User: The target is an MmcQ/YjbR family DNA-binding protein from Porphyromonadaceae, possibly one domain of it: MDLETLRSYSLSLPHATEEMPFGEDILVCKVAGKIFIVIWLGEGEPSISLKCDPDYAEELRDRYEGIQPGYHLNKRHWNSVYVDQLPDPLVTKLIRHSWNRVIAGLSRRRRMELQLEPLPE
The starting binder is a nanobody: QVQLVESGGGLVQAGGSLRLSCTASGRNFSSDIDAWFRQAPGKEREFLATVRWDDGKTYYMDSVKGRFTISRDKGKNTVYLQMDSLKPEDTAVYYCTAADLSVSGEIYWGQGTQVTVSS

The predicted pose of the binder on its target:
Amino acid sequence: MDLETLRSYSLSLPHATEEMPFGEDILVCKVAGKIFIVIWLGEGEPSISLKCDPDYAEELRDRYEGIQPGYHLNKRHWNSVYVDQLPDPLVTKLIRHSWNRVIAGLSRRRRMELQLEPLPE
Amino acid sequence: QVQLVESGGGLVQAGGSLRLSCTASGRNFSSDIDAWFRQAPGKEREFLATVRWDDGKTYYMDSVKGRFTISRDKGKNTVYLQMDSLKPEDTAVYYCTAADLSVSGEIYWGQGTQVTVSS
Repeated sequence: MDLETLRSYSLSLPHATEEMPFGEDILVCKVAGKIFIVIWLGEGEPSISLKCDPDYAEELRDRYEGIQPGYHLNKRHWNSVYVDQLPDPLVTKLIRHSWNRVIAGLSRRRRMELQLEPLPE
Repeated sequence: QVQLVESGGGLVQAGGSLRLSCTASGRNFSSDIDAWFRQAPGKEREFLATVRWDDGKTYYMDSVKGRFTISRDKGKNTVYLQMDSLKPEDTAVYYCTAADLSVSGEIYWGQGTQVTVSS
């Protein structure tokens, strides 16, 4: 999956916005002010960071070489995903999962204000 | 509550060097992405440099590439900007930013430190 397709798909999710708070080589997409995907746009192997249920994250890391833990030992909730090592349908599923995990962490008031409902994974 | 605090700014002559520090206050904070910005009087905030720590990928704006280096001390939860060959046009307030992609996924900004380069 190429970088433009990753960007376009991420922005198609409800209330998704983008910004570049870390320069032109890092794209951040948010929902309700919270990051749900970080896309590395620079040269090298394409990678993204996605939020994930901790048990599911461990299962994914065990099953796929292209899914690795984040940099710190205590970051159970985020995976580094090397998108060219994975089927595109899995990548889009994991993006939806990340969006769902982020909205699940919002207050009930915030979810109601934005009318946010979980996406099918 | 996490706060980023910049330090190491000051007055330096053209051609000189400074090392800026950005220290995060807060227990369990550990940045995944760090960046430096600056803002000169009457100008918009300008991106300078970034690093993603999980793979060490960096990016520098052309205006500072080769003169500025981003680094960190993991044990001190501190990110540095080494600034060499300083020019008067580098005069600005310098800001750090960081993202901790743990549970919150939030982006933090420091309050800034002044760097003044005299000719």
Where do they meet?

Reply: The site spans target strands bearing Ile26, Lys34, Ile35, Trp40 and Trp78, and loops around Phe22 and His72. All three binder CDRs take part, along with some framework. Numbering is sequential along each chain, not an antibody scheme. Every structure and binding change here is a computational prediction, not an observation.

User: Taking the best binder so far as the parent sequence, does a design with p.Asp54Ser, p.Lys57Arg and p.Leu101Phe gain or lose affinity?

Reply: Neither; predicted affinity is about the same. In CDR2, Ser54 gives up a hydrogen bond to target Ser80, while Arg57 stays on target Trp40 and adds one to the target's Glu45 backbone. In CDR3, Phe101 keeps leucine's hydrophobic partners, target Ile35, Val38 and Trp78, but loses the backbone bond to Trp78. Gains and losses may cancel.

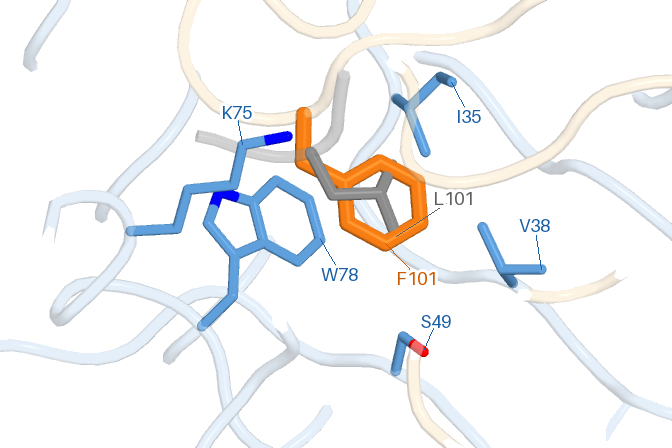
p.Leu101Phe beside target Ile35, Val38 and Trp78, with the old side chain gray, the new one orange and target residues blue. These views use one predicted model apiece and draw its polar contacts as dashes; some don't hold up in repeat predictions, and the text doesn't count them.

User: What's the binding verdict on p.Ser30Gln, p.Thr50Met and p.Val103Gly?

Reply: Indifferent: no real change is predicted. Gln30 in CDR1 touches target His72 without serine's hydrogen bond. The longer Met50 in CDR2 trades target Phe22 for Ile26 and Trp40, and Gly103 in CDR3 loses a backbone bond to target Lys51. The new packing may offset the lost bonds.

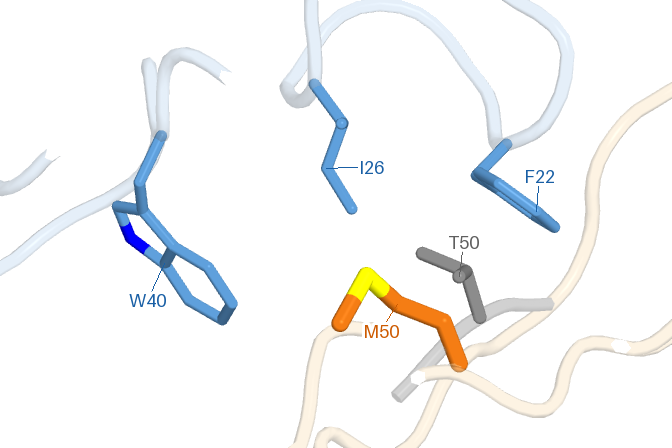
p.Thr50Met with target Phe22, Ile26 and Trp40.

User: Do p.Arg52Phe, p.Lys57Ser and p.Leu101Phe enhance binding?

Reply: Yes, predicted binding improves greatly, and this becomes the parent sequence. Arg52 in CDR2 lies on target Trp40 and bonds to target Ser47; Phe52 instead nestles against target Ile26, Trp40 and His72, largely nonpolar or aromatic surroundings that suit an uncharged ring. Ser57 leaves Trp40, and Phe101 adds target Leu73. The binder also repositions, with its Thr97 and Trp109 bonding to the target's Pro21 backbone and Glu19, respectively. No single substitution can take the credit.

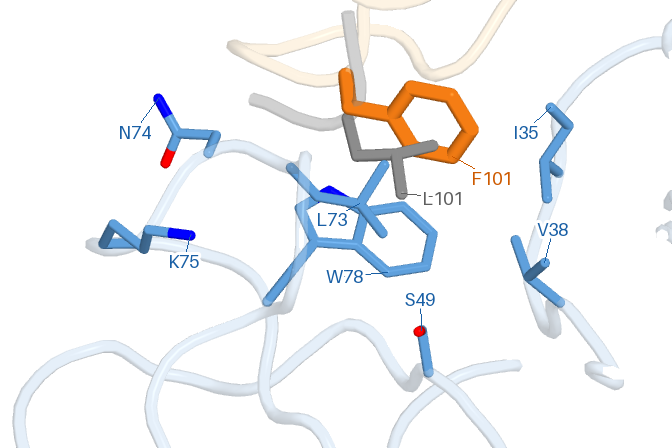
p.Leu101Phe among target Ile35, Val38, Leu73 and Trp78.

User: How would binding shift with p.Ser102Tyr, p.Glu106Gln and p.Ile107Trp?

Reply: It would likely weaken sharply. Within CDR3, Tyr102 gains contact with target Asn74, but neutral Gln106 cannot keep the salt bridge to target Lys34. Trp107 spreads beyond target Pro21 and Ile35 to neighbors including Glu19, which loses its bond to binder Trp109. Lost charge pairing and crowding are both plausible causes.

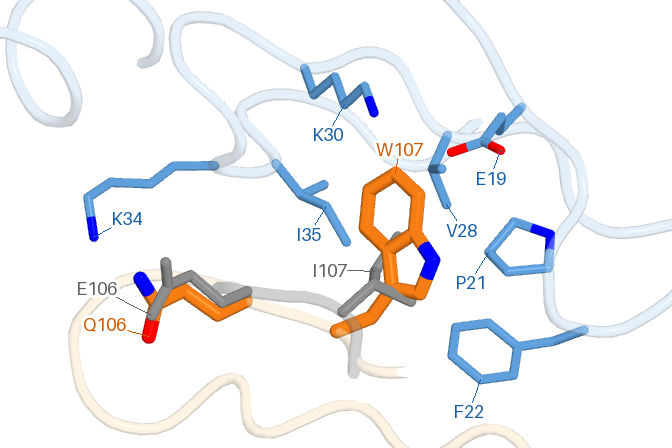
p.Ile107Trp and p.Glu106Gln with target Glu19, Pro21, Lys34 and Ile35.

User: Do p.Ile33Lys, p.Asp34Ile and p.Phe52Leu leave binding intact?

Reply: No, they are predicted to impair it badly. In CDR1, Lys33 brings a charge to the hydrophobic target residues Phe22 and Ile26, while position 34 stays peripheral. Leu52 keeps only target His72, letting go of Ile26 and Trp40. Either the charge or the thinner packing could be costly.

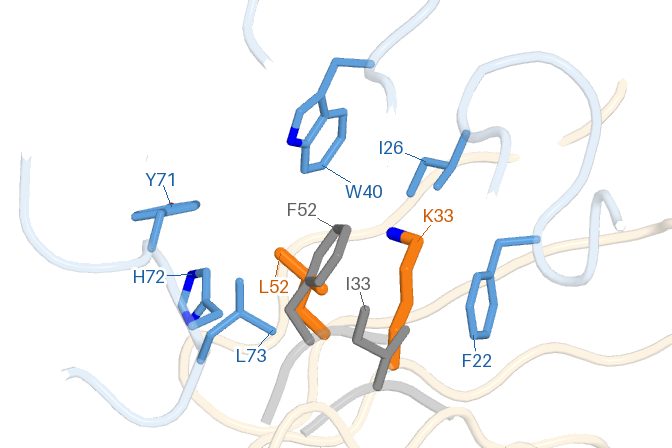
p.Phe52Leu and p.Ile33Lys near target Phe22, Ile26, Trp40 and His72.

User: Is affinity intact after p.Thr50Val, p.Asp55Glu and p.Thr97Ile?

Reply: Yes, modelled affinity holds. Without their hydroxyls, positions 50 and 97 exchange hydrogen bonds to the target backbone for packing on target Phe22. The longer Glu55 in CDR2 reaches target Tyr71 and bonds to His72. It looks like an even trade, so the parent sequence stays.

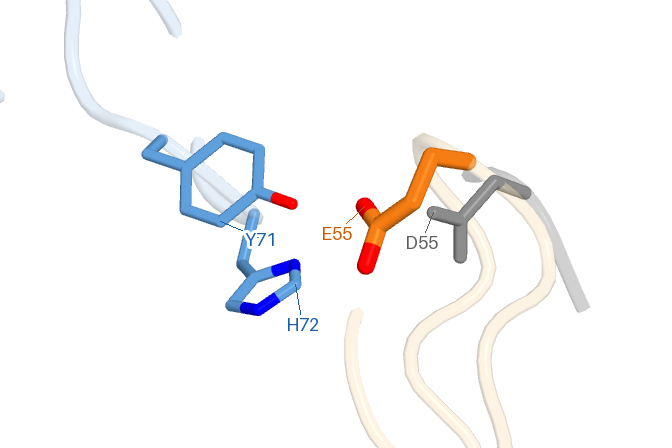
p.Asp55Glu beside target Tyr71 and His72.

User: Does a design with p.Asp32Asn, p.Ile33Arg and p.Ile107Lys gain or lose affinity?

Reply: It loses a great deal of predicted affinity. Asn32 in CDR1 finds no lasting partner. Arg33 pairs with target Asp25, and Lys107 bonds to the target's Pro21 backbone but leaves Ile35. The binder shifts, separating its Phe37 from Pro21 and its Phe52 from target Ile26. Charges around target Phe22 may disturb more than the new bonds repay.

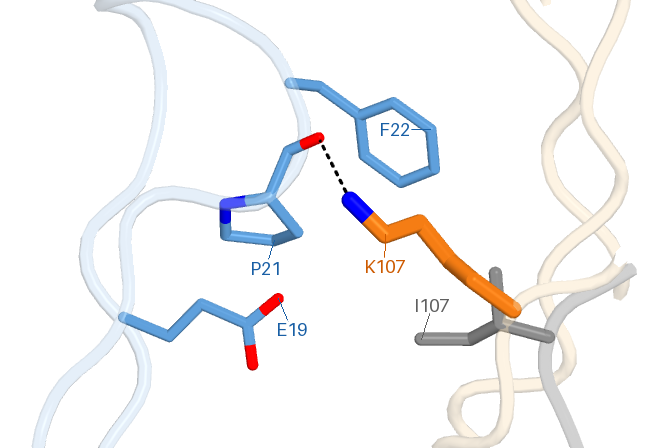
p.Ile107Lys near target Glu19, Pro21 and Phe22, with the old binder laid onto the new pose.

User: What's the verdict on p.Phe52Ser alone?

Reply: Unfavorable: much weaker predicted binding. The variant cannot be placed reliably on the target, so its contacts are unknown. A small polar serine presumably cannot fill the space between target Ile26, Trp40 and His72.

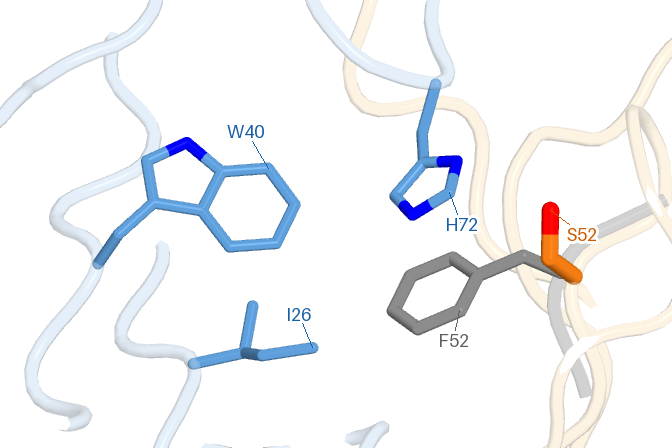
p.Phe52Ser with target Ile26, Trp40 and His72, the variant laid onto the earlier design's pose.

User: Does p.Ile33Tyr enhance binding?

Reply: No, it reduces predicted binding. Tyrosine keeps isoleucine's contact with target Phe22 and extends to Trp40, His72 and Leu73, so the contacts alone don't explain the loss. It may crowd binder Phe52 and Phe101, which already use those surfaces.

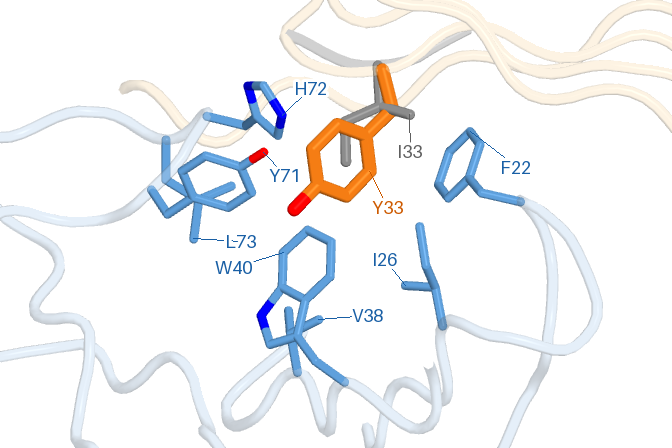
p.Ile33Tyr among target Phe22, Trp40, His72 and Leu73.

User: How would binding shift with p.Phe52Leu, p.Asp54Asn and p.Phe101Ser?

Reply: It would probably not shift much. Leu52 loses target Ile26 but this time retains Trp40 as well as His72. Asn54 bonds to the target's Tyr71 backbone instead of His72. Ser101 gives up target Ile35 and Val38, yet stays on Leu73 and Trp78 and bonds to the Asn74 backbone. Neither ring appears indispensable in this combination, which is not carried forward.

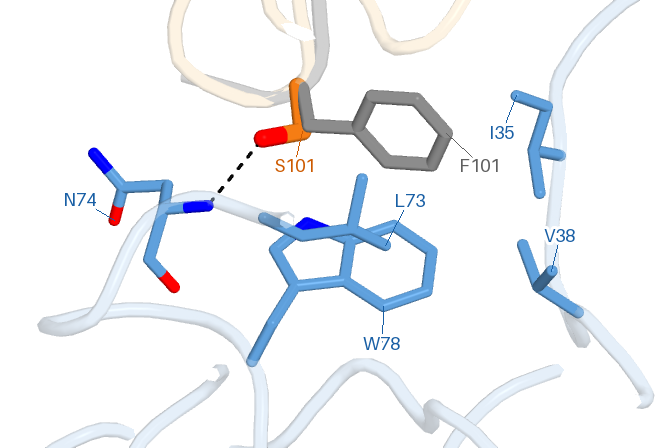
p.Phe101Ser with target Ile35, Val38, Leu73, Asn74 and Trp78.

User: Do p.Ala35Pro, p.Ala98Tyr and p.Ser102Met leave binding intact?

Reply: No, computed binding falls steeply. Pro35 in CDR1 still touches target Phe22, Tyr98 in CDR3 has no stable partner, and Met102 settles on target Asn74 and His77. The binder moves, pulling its Phe52 off target Ile26 and Trp40. Proline's rigidity or tyrosine's bulk may distort the loop bases.

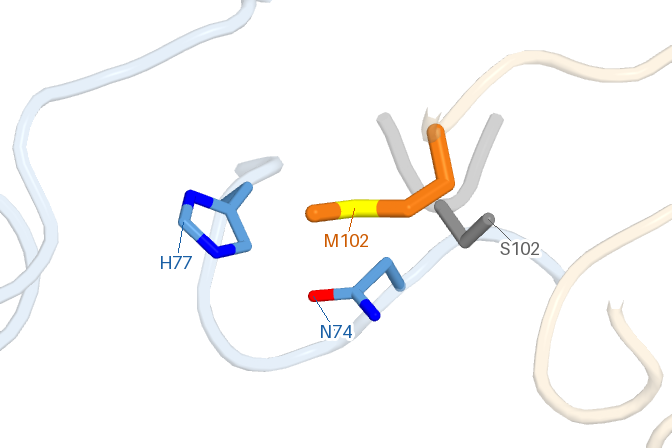
p.Ser102Met beside target Asn74 and His77.

User: Does p.Asp32Tyr leave affinity unchanged?

Reply: No, predicted affinity increases, making this the parent sequence. Aspartate only grazes the target's His72 loop, whereas tyrosine rests on Leu73 and Asn74, probably because its ring offers a broad surface. CDR3 adjusts too: the backbones of binder Ser102 and Val103 bond to target Asn74 and Trp78, while Val103 releases target Lys51.

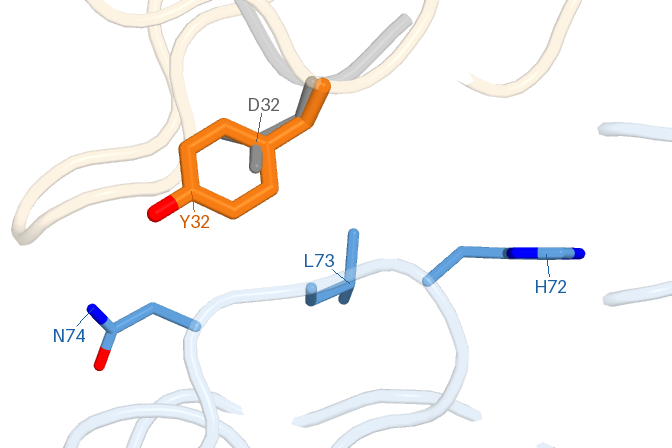
p.Asp32Tyr with target His72, Leu73 and Asn74.

User: Does a design with p.Asp34Ser, p.Ser104Asn and p.Ile107Val gain or lose affinity?

Reply: It gains predicted affinity, and all three substitutions enter the parent sequence. Ser34 remains peripheral. In CDR3, Asn104 reaches farther than serine, lying against target Lys34 and hydrogen bonding to Lys51. Val107 keeps target Pro21 and Ile35 and adds Phe22, suggesting a snug fit. Their separate contributions are unknown.

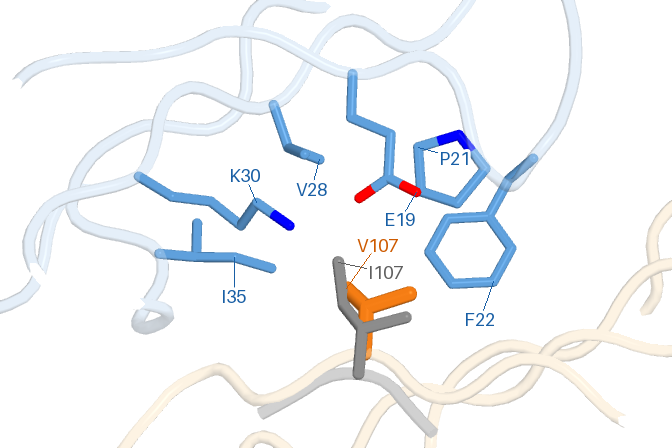
p.Ile107Val among target Pro21, Phe22 and Ile35.

User: What's the verdict on p.Ser34Tyr, p.Phe52Val and p.Asp54Glu?

Reply: Unfavorable: far weaker binding is expected. Tyr34 gains no real contact, short Val52 loses target Ile26 and Trp40, and Glu54 loses the hydrogen bond to target His72. This fits a need to cover Trp40 from position 52, though the other substitutions may share the blame.

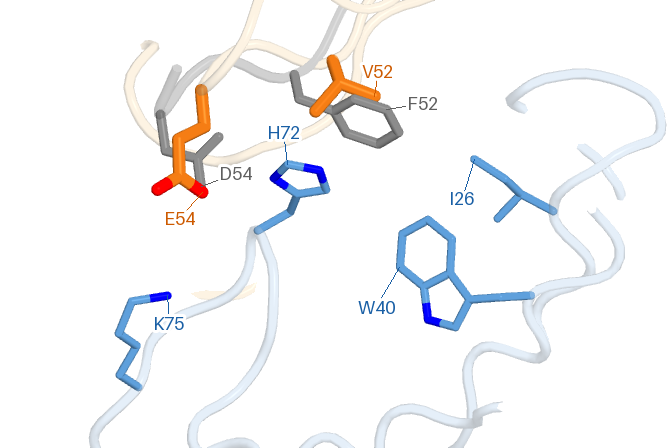
p.Phe52Val and p.Asp54Glu with target Ile26, Trp40, His72 and Lys75.

User: Does p.Gly105Ser enhance binding?

Reply: No, predicted binding is essentially unaltered, and glycine stays. This CDR3 position keeps its backbone pairing with target Ile35, and serine adds packing and another hydrogen bond there. Binder Ser102 and Val103 lose their bonds to target Asn74 and Trp78, which may cancel the benefit.

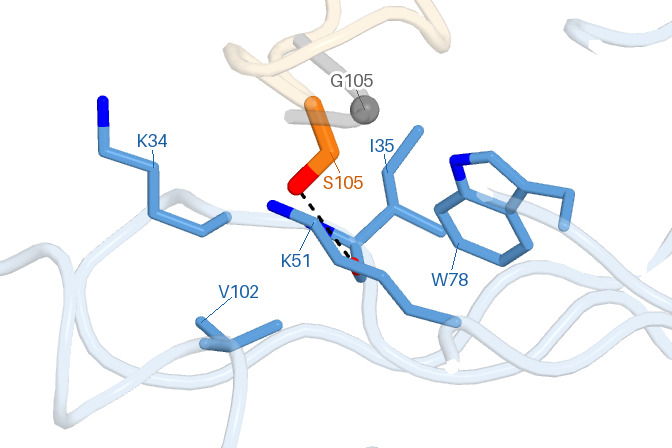
p.Gly105Ser near target Lys34, Ile35, Lys51 and Trp78.

User: How would binding shift with p.Tyr32Trp, p.Asp54Gln and p.Tyr59Arg?

Reply: It would likely weaken. Trp32 fails to keep tyrosine's hold on target Leu73 and Asn74, perhaps being too large. Gln54 bonds to the target's Leu73 backbone and Lys75 instead of His72, and Arg59 in CDR2 only skims the surface. Binder Thr97 and Val107 also slip off target Phe22.

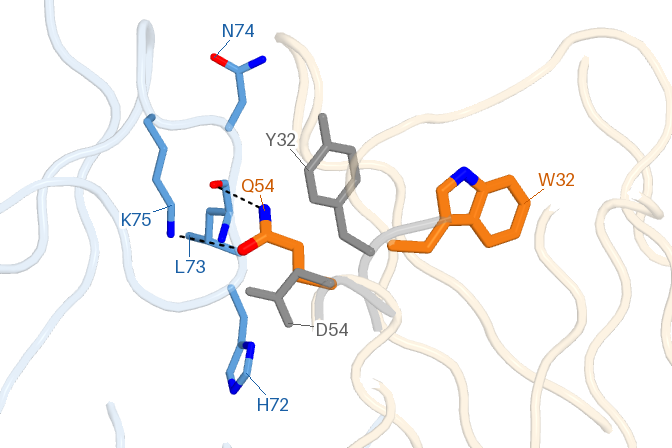
p.Asp54Gln and p.Tyr32Trp with target His72, Leu73, Asn74 and Lys75.

User: Which design comes out best?

Reply: The one carrying p.Asp32Tyr, p.Asp34Ser, p.Arg52Phe, p.Lys57Ser, p.Leu101Phe, p.Ser104Asn and p.Ile107Val. It has a confidently modelled interface and is predicted to bind far better than the starting binder: QVQLVESGGGLVQAGGSLRLSCTASGRNFSSYISAWFRQAPGKEREFLATVFWDDGSTYYMDSVKGRFTISRDKGKNTVYLQMDSLKPEDTAVYYCTAADFSVNGEVYWGQGTQVTVSS

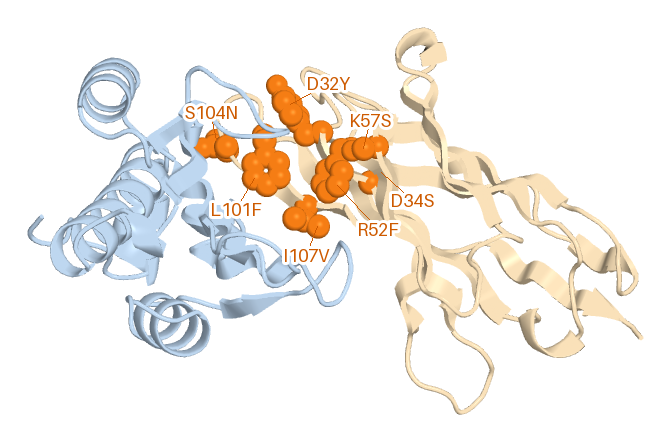
The final complex, with the target pale blue, the binder pale orange and side chains that differ from the start as orange spheres.

User: What does this target want from a binder?

Reply: The predictions favor well-fitted hydrophobic packing edged with polar bonds. Target Pro21 and Phe22 are best enclosed by compact nonpolar binder residues at 33, 35, 99 and 107, together with framework Phe37 and Phe47. Binder position 52 needs enough nonpolar bulk to cover target Trp40 and His72: phenylalanine is favored, and leucine suffices in one combination. Tyrosine at 32 suits target Leu73 and Asn74.

In CDR3, position 101 lies against target Trp78 and is more tolerant, with phenylalanine in the best design. That design also pairs its backbone with target Ile35, and meets target Lys51 and Lys34 with its Asn104 and Glu106.

The predictions disfavor serine at 52 and tyrosine at 33. Less certainly, since they appear only in combinations, they warn against positive charge at 33 or 107, tryptophan at 32 or 107, valine at 52, proline at 35, bulk at 98 or 102, and removing the charge at 106. Extra contacts alone do not reliably improve predicted binding.